Engineer: The target is a 2Fe-2S ferredoxin from Burkholderiales: MLSRTITLHFVSADGRASTISGKIGKSLMQAAVAGGISEVVAECGGKLTCATCHVYVREPFASDAAKLSPPGAEELAMLAFTAMPRQANSRLSCQIQLTPALDGLTLELPLSQY

The starting nanobody, numbered sequentially along its chain, is: QVQLQESGGGLVQAGGSLRLSCAASGRTDSLKVMGWFRQAPGKEREFVAAVYLRSGIAYYADSVKGRFTISRDNAKNTVFLQMNSLKPEDTAVYYCAGRAVEDEDGRRIATLYWGKGTQVTVSS

The predicted pose of the binder on its target:
């Protein structure tokens, strides 16, 4: 029987790692907040008005469009306004919905969301 | 609070140039990033360009790269959008946007402020 959760890995800017469970159907942001990942601030609750849920996605997921949908136009626009400048693997975690294909997803956390 | 005021819009023929300005007033020390969006009739607002005010790092939408340049004058709290090689597809209302980080009751709050917009019309 497959679990309704997947495993998520977060790596802070100083290299410390955390592992949490995320519920399928929730956003990555919701899972991070529920799992105590304080670097994901989520000030606007995912409304794309604050850009405080910025993460960097590690390979292999960062370049695997079959598993991780690329950011849409509104997400790309808001990534130009994050506190730490966006990189090619930048995402707003509120825009990533958790699926079984994302089991093992690893995120690096920026130094600051402000 | 921060107020943003755009200027410099107008009518220009294809291939021409315009320079938009966005002057910020109020609590301008709280602004971290300023930029431009545009909205054509019947379309969603789209990103054009942004610049980080302290570092000068700039980002552009693919549709304007090589033609548009964003710059800043921090002493005047103003950003500019130099638009060259204009195309009819660039016709839109251009909005200035600014991301601020402000203190509110002991908490830091990130806020995105918007100007009222300035019309740019590029005739063929």
């Amino acid at each position: 029987m497959l679990s309704r959760t997947i495993t998520l890995h977060f790596v802070s800017a100083d290299g410390r790692a955390s592992t949490i469970s995320g519920k399928i159907g929730k956003s990555l942001m919701q899972a991070a907040v529920a799992g105590g990942i304080s670097e994901v601030v989520a000030e606007c609750g995912g409304k794309l008005t604050c850009a405080t849920c910025h993460v960097y996605v590690r390979e292999p997921f960062a370049s695997d469009a079959a598993k991780l949908s690329p950011p849409g136009a509104e997400e790309l626009a808001m990534l130009a306004f994050t506190a730490m400048p966006r990189q090619a693997n930048s995402r707003l975690s509120c825009q990533i919905q958790l699926t079984p294909a994302l089991d093992g997803l690893t995120l690096e956390l920026p130094l600051s969301q402000y | 609070q921060v107020q943003l005021q755009e200027s410099g819009g107008g009518l220009v023929q294809a291939g021409g140039s315009l320079r938009l300005s966005c002057a910020a007033s109020g609590r301008t020390d709280s602004l971290k990033v300023m930029g431009w969006f545009r909205q054509a009739p019947g379309k969603e607002r789209e990103f054009v360009a942004a610049v980080y005010l302290r570092s000068g790092i700039a980002y552009y939408a693919d549709s304007v790269k090589g033609r548009f340049t964003i710059s800043r004058d921090n002493a005047k709290n103003t950003v500019f959008l130099q638009m060259n090689s204009l195309k009819p597809e660039d016709t839109a209302v251009y909005y200035c946007a600014g991301r601020a980080v402000e203190d509110e009751d002991g908490r830091r709050i990130a806020t995105l402020y918007w100007g009222k917009g300035t019309q740019v019309t590029v005739s063929s």

Where does it sit?

Analyst: The target's site spans helical residues E74 and A77 to F81, plus loop residues E43, T49 to T52, T82 to R86, Q113 and Y114. All structures and binding outcomes here come from computation, not measurement.

Engineer: What does V33T do in the first trial? The binder's V33, in CDR1, rests against the target's F81.

Analyst: It is inferior to the starting design by the score, and has no reliable pose. Threonine trades a methyl for a hydroxyl, which may be costly beside a phenyl ring in this setting.

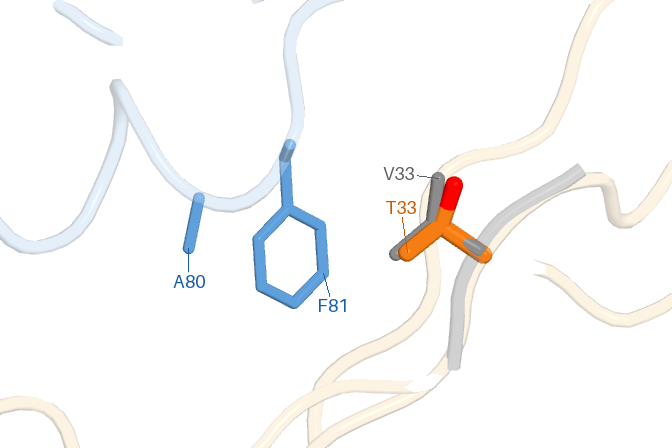
V33T beside target A80 and F81, with the old side chain gray, the new one orange and target residues blue. The close-ups each come from a single predicted structure, whose polar contacts are dashed; the text counts only contacts that most of the models share.

Engineer: And Y52G, in CDR2? The tyrosine touches target T82 and P85 and hydrogen-bonds to the T82 backbone.

Analyst: It comes out far behind in the prediction, with its placement uncertain. Glycine presumably forfeits both the ring's packing and the side chain's hydrogen bonding.

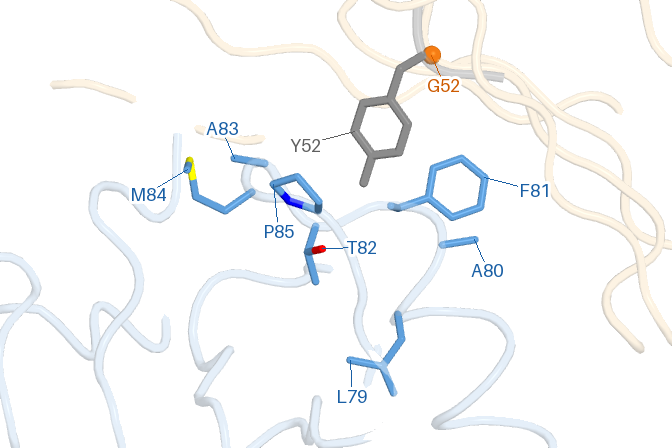
Y52G with target residues L79 through P85.

Engineer: In CDR3, R99 lies against target F81 and hydrogen-bonds to the backbones of target C50, F81 and Q113. What about R99W?

Analyst: That is predicted to diminish binding greatly, and no dependable pose emerges. A rigid indole probably cannot match arginine's reach and spread of hydrogen-bond donors.

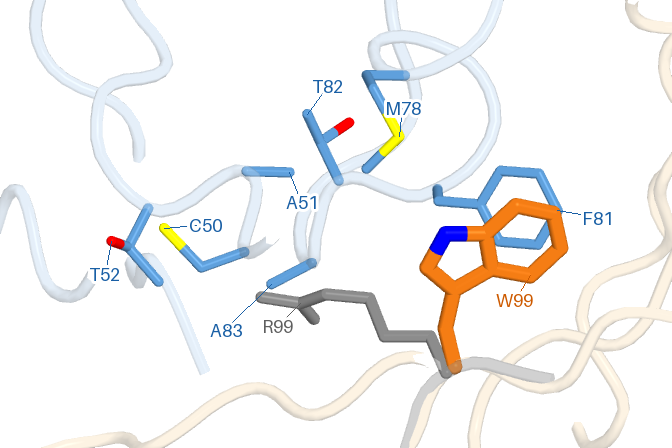
R99W laid onto the earlier pose, with target C50 to T52, M78 and F81 to A83.

Engineer: A50, in CDR2, also touches target F81. How does A50Y fare?

Analyst: It is expected to be a much weaker binder. The model cannot place it confidently, perhaps because tyrosine takes the room F81 needs.

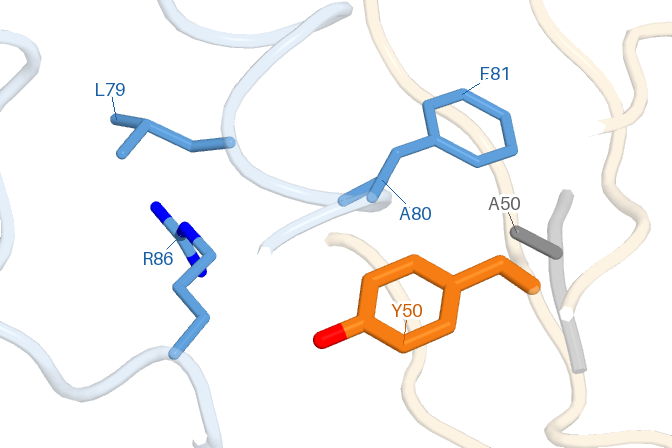
A50Y near target L79, A80, F81 and R86.

Engineer: What about D29F, in CDR1, where the aspartate has no steady target contact?

Analyst: It comes out ahead in the prediction and becomes the current lead. F29 makes no steady contact either. Elsewhere, binder Y52 gains contact with target A80, and binder A110 with target E43. Binder F37 loses target A77, binder I109 loses its packing against E43, and binder R99 loses its bond to target C50. These shifts don't explain the gain, though an altered CDR1 shape might.

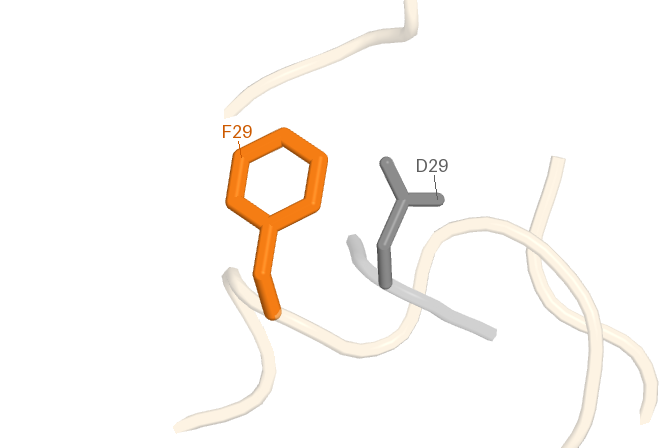
D29F, with no target residue close enough to draw.

Engineer: On that design, CDR3's I109 only grazes target E43 and Y114. What does I109T do?

Analyst: It is inferior to the current lead by the score. T109 grazes the same residues, while binder Y52 gains contact with target P85 and the binder's A110 backbone hydrogen-bonds to E43. The contacts don't account for the loss; a nonpolar side chain may better support the loop.

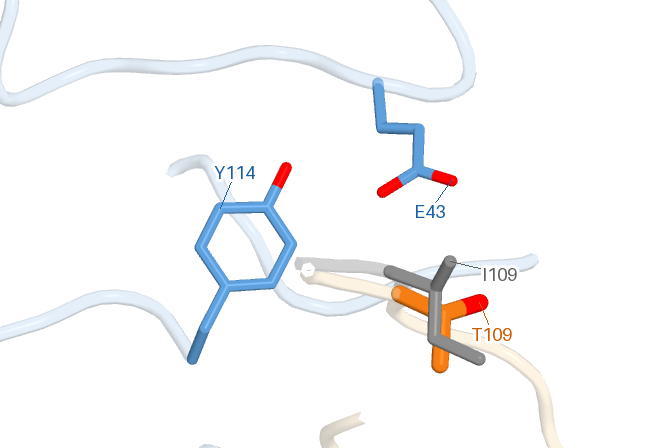
I109T near target E43 and Y114.

Engineer: Its neighbour R108 leans against target Y114. What happens with R108G?

Analyst: Binding is predicted to diminish sharply, and the pose is unreliable. Arginine can lay its long chain and charged tip along an aromatic ring, and losing that is a plausible cause.

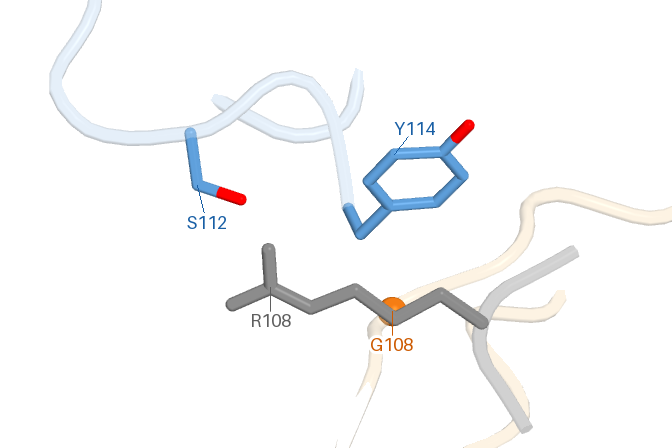
R108G laid onto the earlier pose, with target S112 and Y114.

Engineer: Binder Y52 now touches target A80 and T82, and hydrogen-bonds to T82, including its backbone. How does Y52F do?

Analyst: It is far inferior by the score, with no trustworthy placement. Only the hydroxyl is removed, which suggests that the ring is insufficient without its hydrogen bonding.

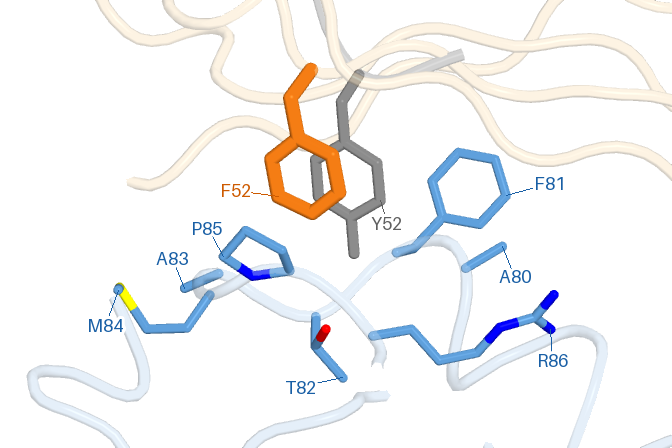
Y52F with target residues A80 through R86.

Engineer: And Y52N, replacing that same tyrosine at A80 and T82?

Analyst: It is expected to be a weaker binder, though the drop is less severe than with phenylalanine. N52 has no steady target contact. Asparagine can hydrogen-bond but is probably too short to reach.

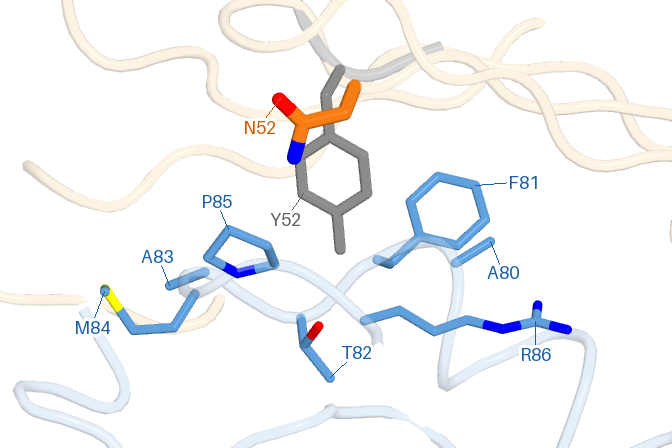
Y52N with target residues A80 through R86.

Engineer: A110, in CDR3, sits against target E43. What does the trial of A110L show?

Analyst: It comes out well behind in the prediction, without a convincing pose. Leucine may be too bulky where this loop approaches the target.

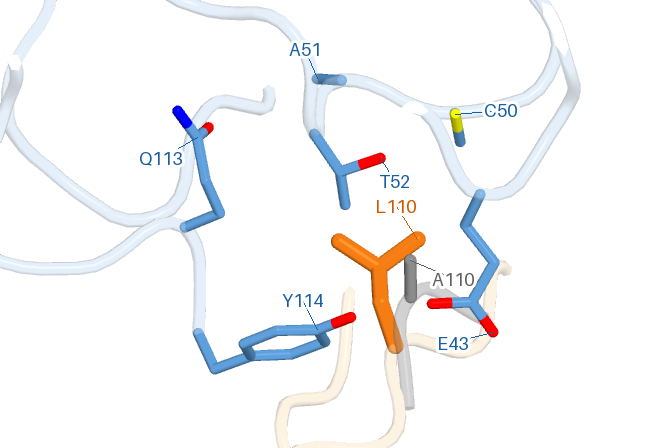
A110L laid onto the earlier pose, with target E43, C50 to T52, Q113 and Y114.

Engineer: What about G35T? This CDR1 glycine just brushes target F81.

Analyst: The mutation is predicted to diminish binding heavily, leaving the pose in doubt. Glycine's lack of a side chain probably leaves space for the ring, which threonine would crowd.

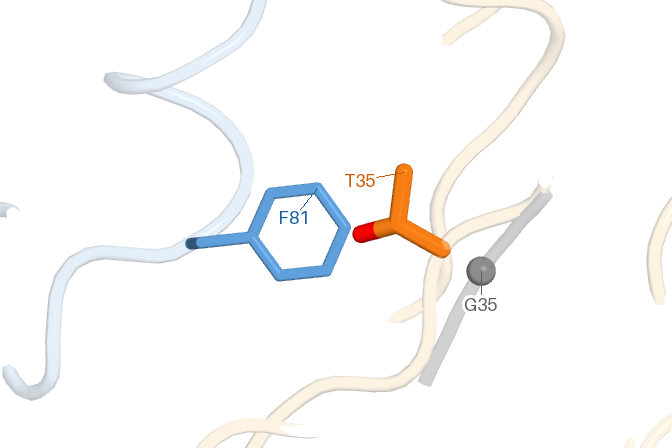
G35T laid onto the earlier pose, with target F81.

Engineer: Binder V33 still rests against target F81. How does V33T fare with F29 present?

Analyst: Here it is superior by the score, so the current lead now carries D29F and V33T. T33 keeps the F81 contact, while binder Y52 gains a hydrogen bond to the target's L79 backbone and contact with target R86. The same mutation loses on the starting design, so its effect depends on residue 29. Perhaps F29 arranges CDR1 so that the valine-sized threonine can accommodate its hydroxyl.

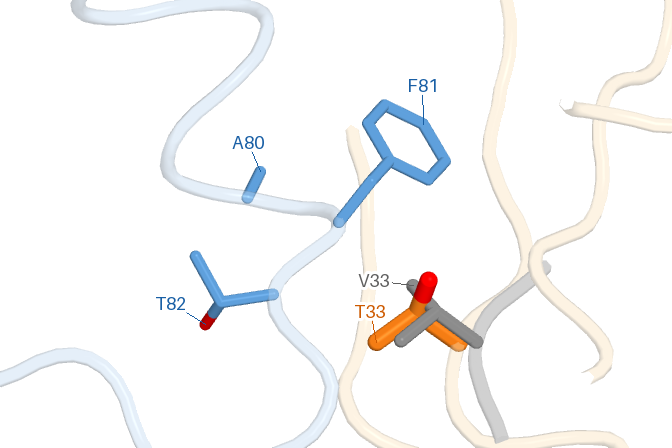
V33T beside target A80, F81 and T82.

Engineer: What does R108V do to that design, where the arginine still lies along target Y114?

Analyst: It is expected to be a far weaker binder, and its position on the target is unclear. Valine is short and uncharged, so it probably cannot engage the ring as arginine does.

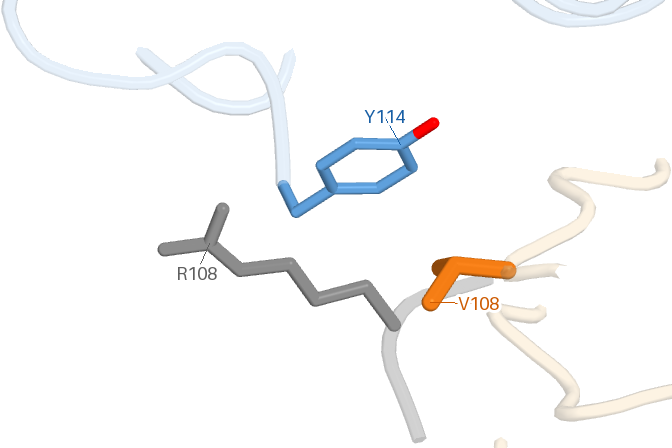
R108V near target Y114.

Engineer: And T33E, replacing the threonine that touches target F81?

Analyst: That falls far behind in the prediction, with no credible pose. Glutamate likely brings too much length and an unwelcome negative charge beside the phenyl ring.

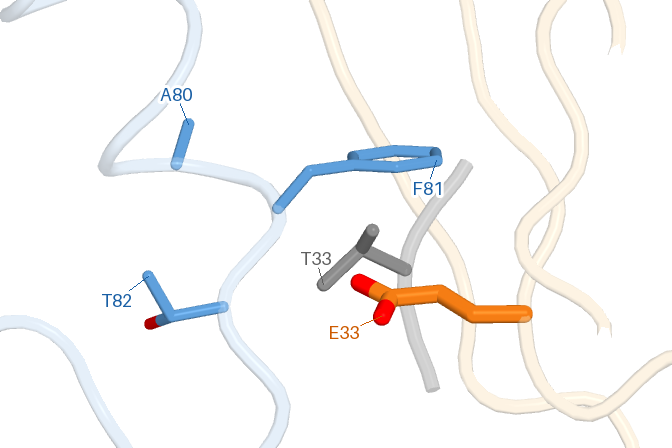
T33E beside target A80, F81 and T82.

Engineer: Binder I109 remains at the fringe of target E43 and Y114. What about I109V?

Analyst: It is about level by the score, and the current lead keeps isoleucine. V109 grazes only Y114. Together with the threonine result, this suggests that nonpolar character matters more here than exact size.

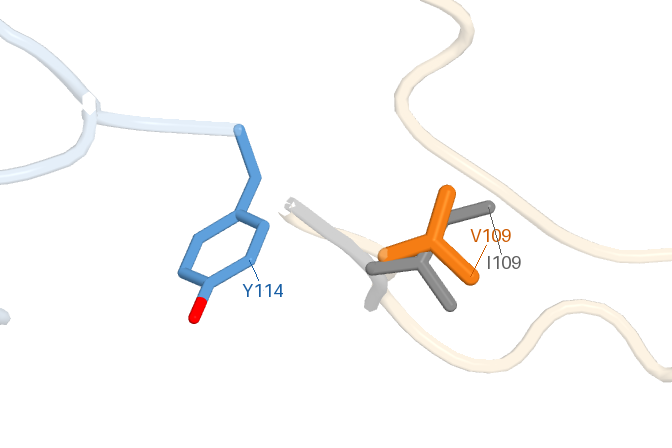
I109V near target Y114.

Engineer: How does R108P compare, again replacing the arginine against target Y114?

Analyst: It is predicted to diminish binding substantially. P108 still touches Y114, so contact alone seems insufficient. Like glycine and valine, proline lacks arginine's length and charge, and it may also distort the loop.

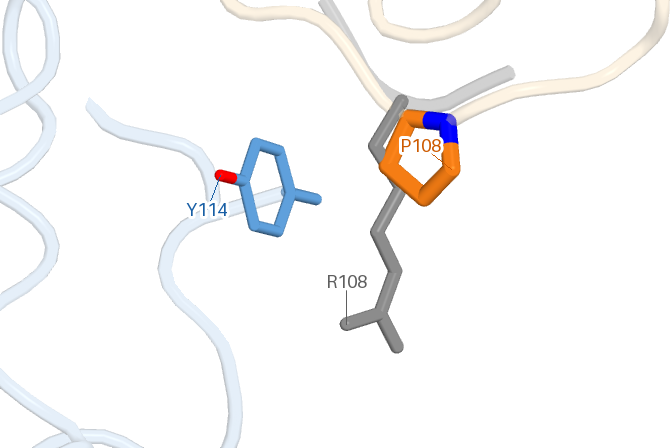
R108P near target Y114.

Engineer: What about A50L, at the binder alanine that meets target F81?

Analyst: It is far inferior by the score, and the model settles on no firm pose. As with tyrosine, the likely problem is bulk, even though leucine is hydrophobic.

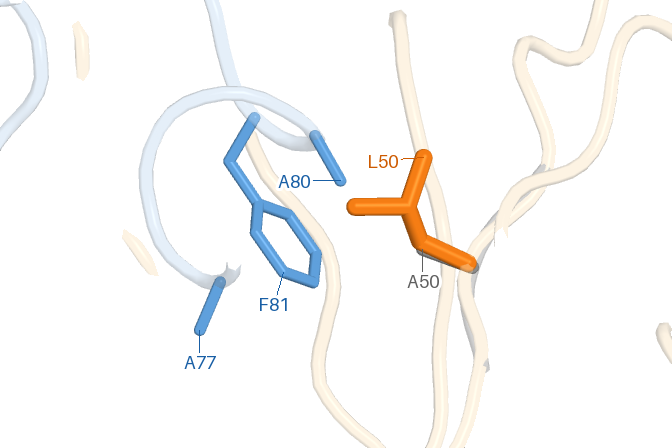
A50L laid onto the earlier pose, with target A77, A80 and F81.

Engineer: Binder Y52 now touches target A80 and R86 and hydrogen-bonds to T82 and the L79 backbone. What does Y52E do?

Analyst: It is expected to be a much weaker binder, with an uncertain pose. Glutamate could in principle pair with R86, but it has no ring and cannot donate to a backbone carbonyl. Each replacement tried seems to lack part of tyrosine's combination of reach, ring and hydroxyl.

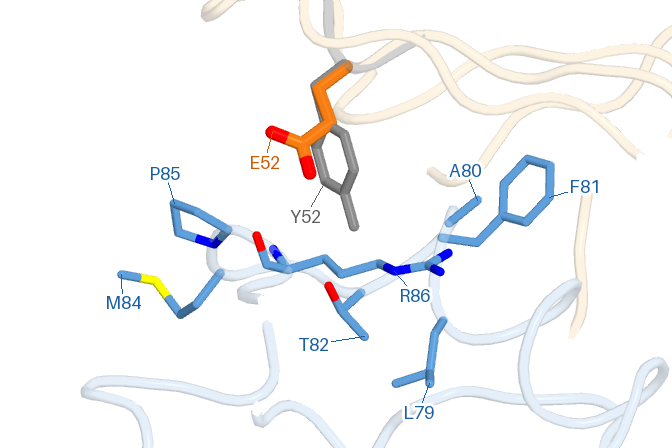
Y52E laid onto the earlier pose, with target L79 to T82 and M84 to R86.

Engineer: L112, in CDR3, nestles against target M78 and F81. What happens with L112I?

Analyst: It comes out far behind in the prediction. I112 touches both residues, but other contacts shift. Binder K32 gains a hydrogen bond to the target's Y114 backbone, binder F37 gains target A77, and binder Y52 gains packing against target T82. Meanwhile, binder F47 loses F81, and Y52 loses target A80 and the L79 bond. Branching nearer the backbone may alter how the helix sits.

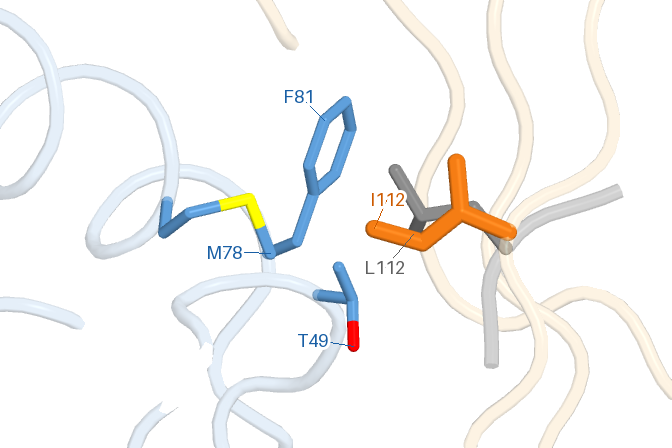
L112I with target T49, M78 and F81.

Engineer: Which design is best overall?

Analyst: The one carrying D29F and V33T, which is far superior to the start by the score and has a confidently predicted interface. Its sequence is: QVQLQESGGGLVQAGGSLRLSCAASGRTFSLKTMGWFRQAPGKEREFVAAVYLRSGIAYYADSVKGRFTISRDNAKNTVFLQMNSLKPEDTAVYYCAGRAVEDEDGRRIATLYWGKGTQVTVSS

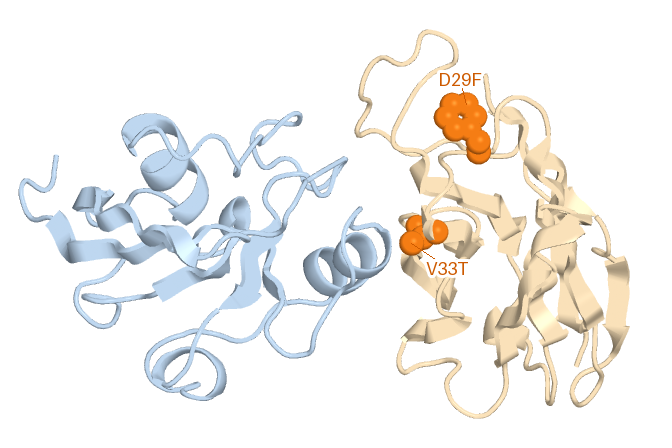
The final complex, with the target pale blue, the binder pale orange and the side chains that differ from the start as orange spheres.

Engineer: What does this target want from a binder?

Analyst: The predictions favor a close-fitting pocket around target F81, lined by binder T33, F37, F47, A50, A97, R99 and L112. They favor glycine at binder position 35, alanine at 50 and leucine at 112, with arginine at 99 to reach the target's F81 and Q113 backbones. Threonine at 33 is favored only alongside F29.

Around that pocket, they favor tyrosine at binder position 52 for the target's L79 to R86 stretch, where binder Y59 also sits. They prefer arginine at 108 against target Y114, a small residue at 110 beside target E43, and isoleucine or valine at 109. Binder E44 remains near the like-charged target E74, but no trial tests it.

The predictions argue against added bulk at 35, 50 or 110, negative charge at 33, and giving up the hydroxyl at 52 or either of those arginines.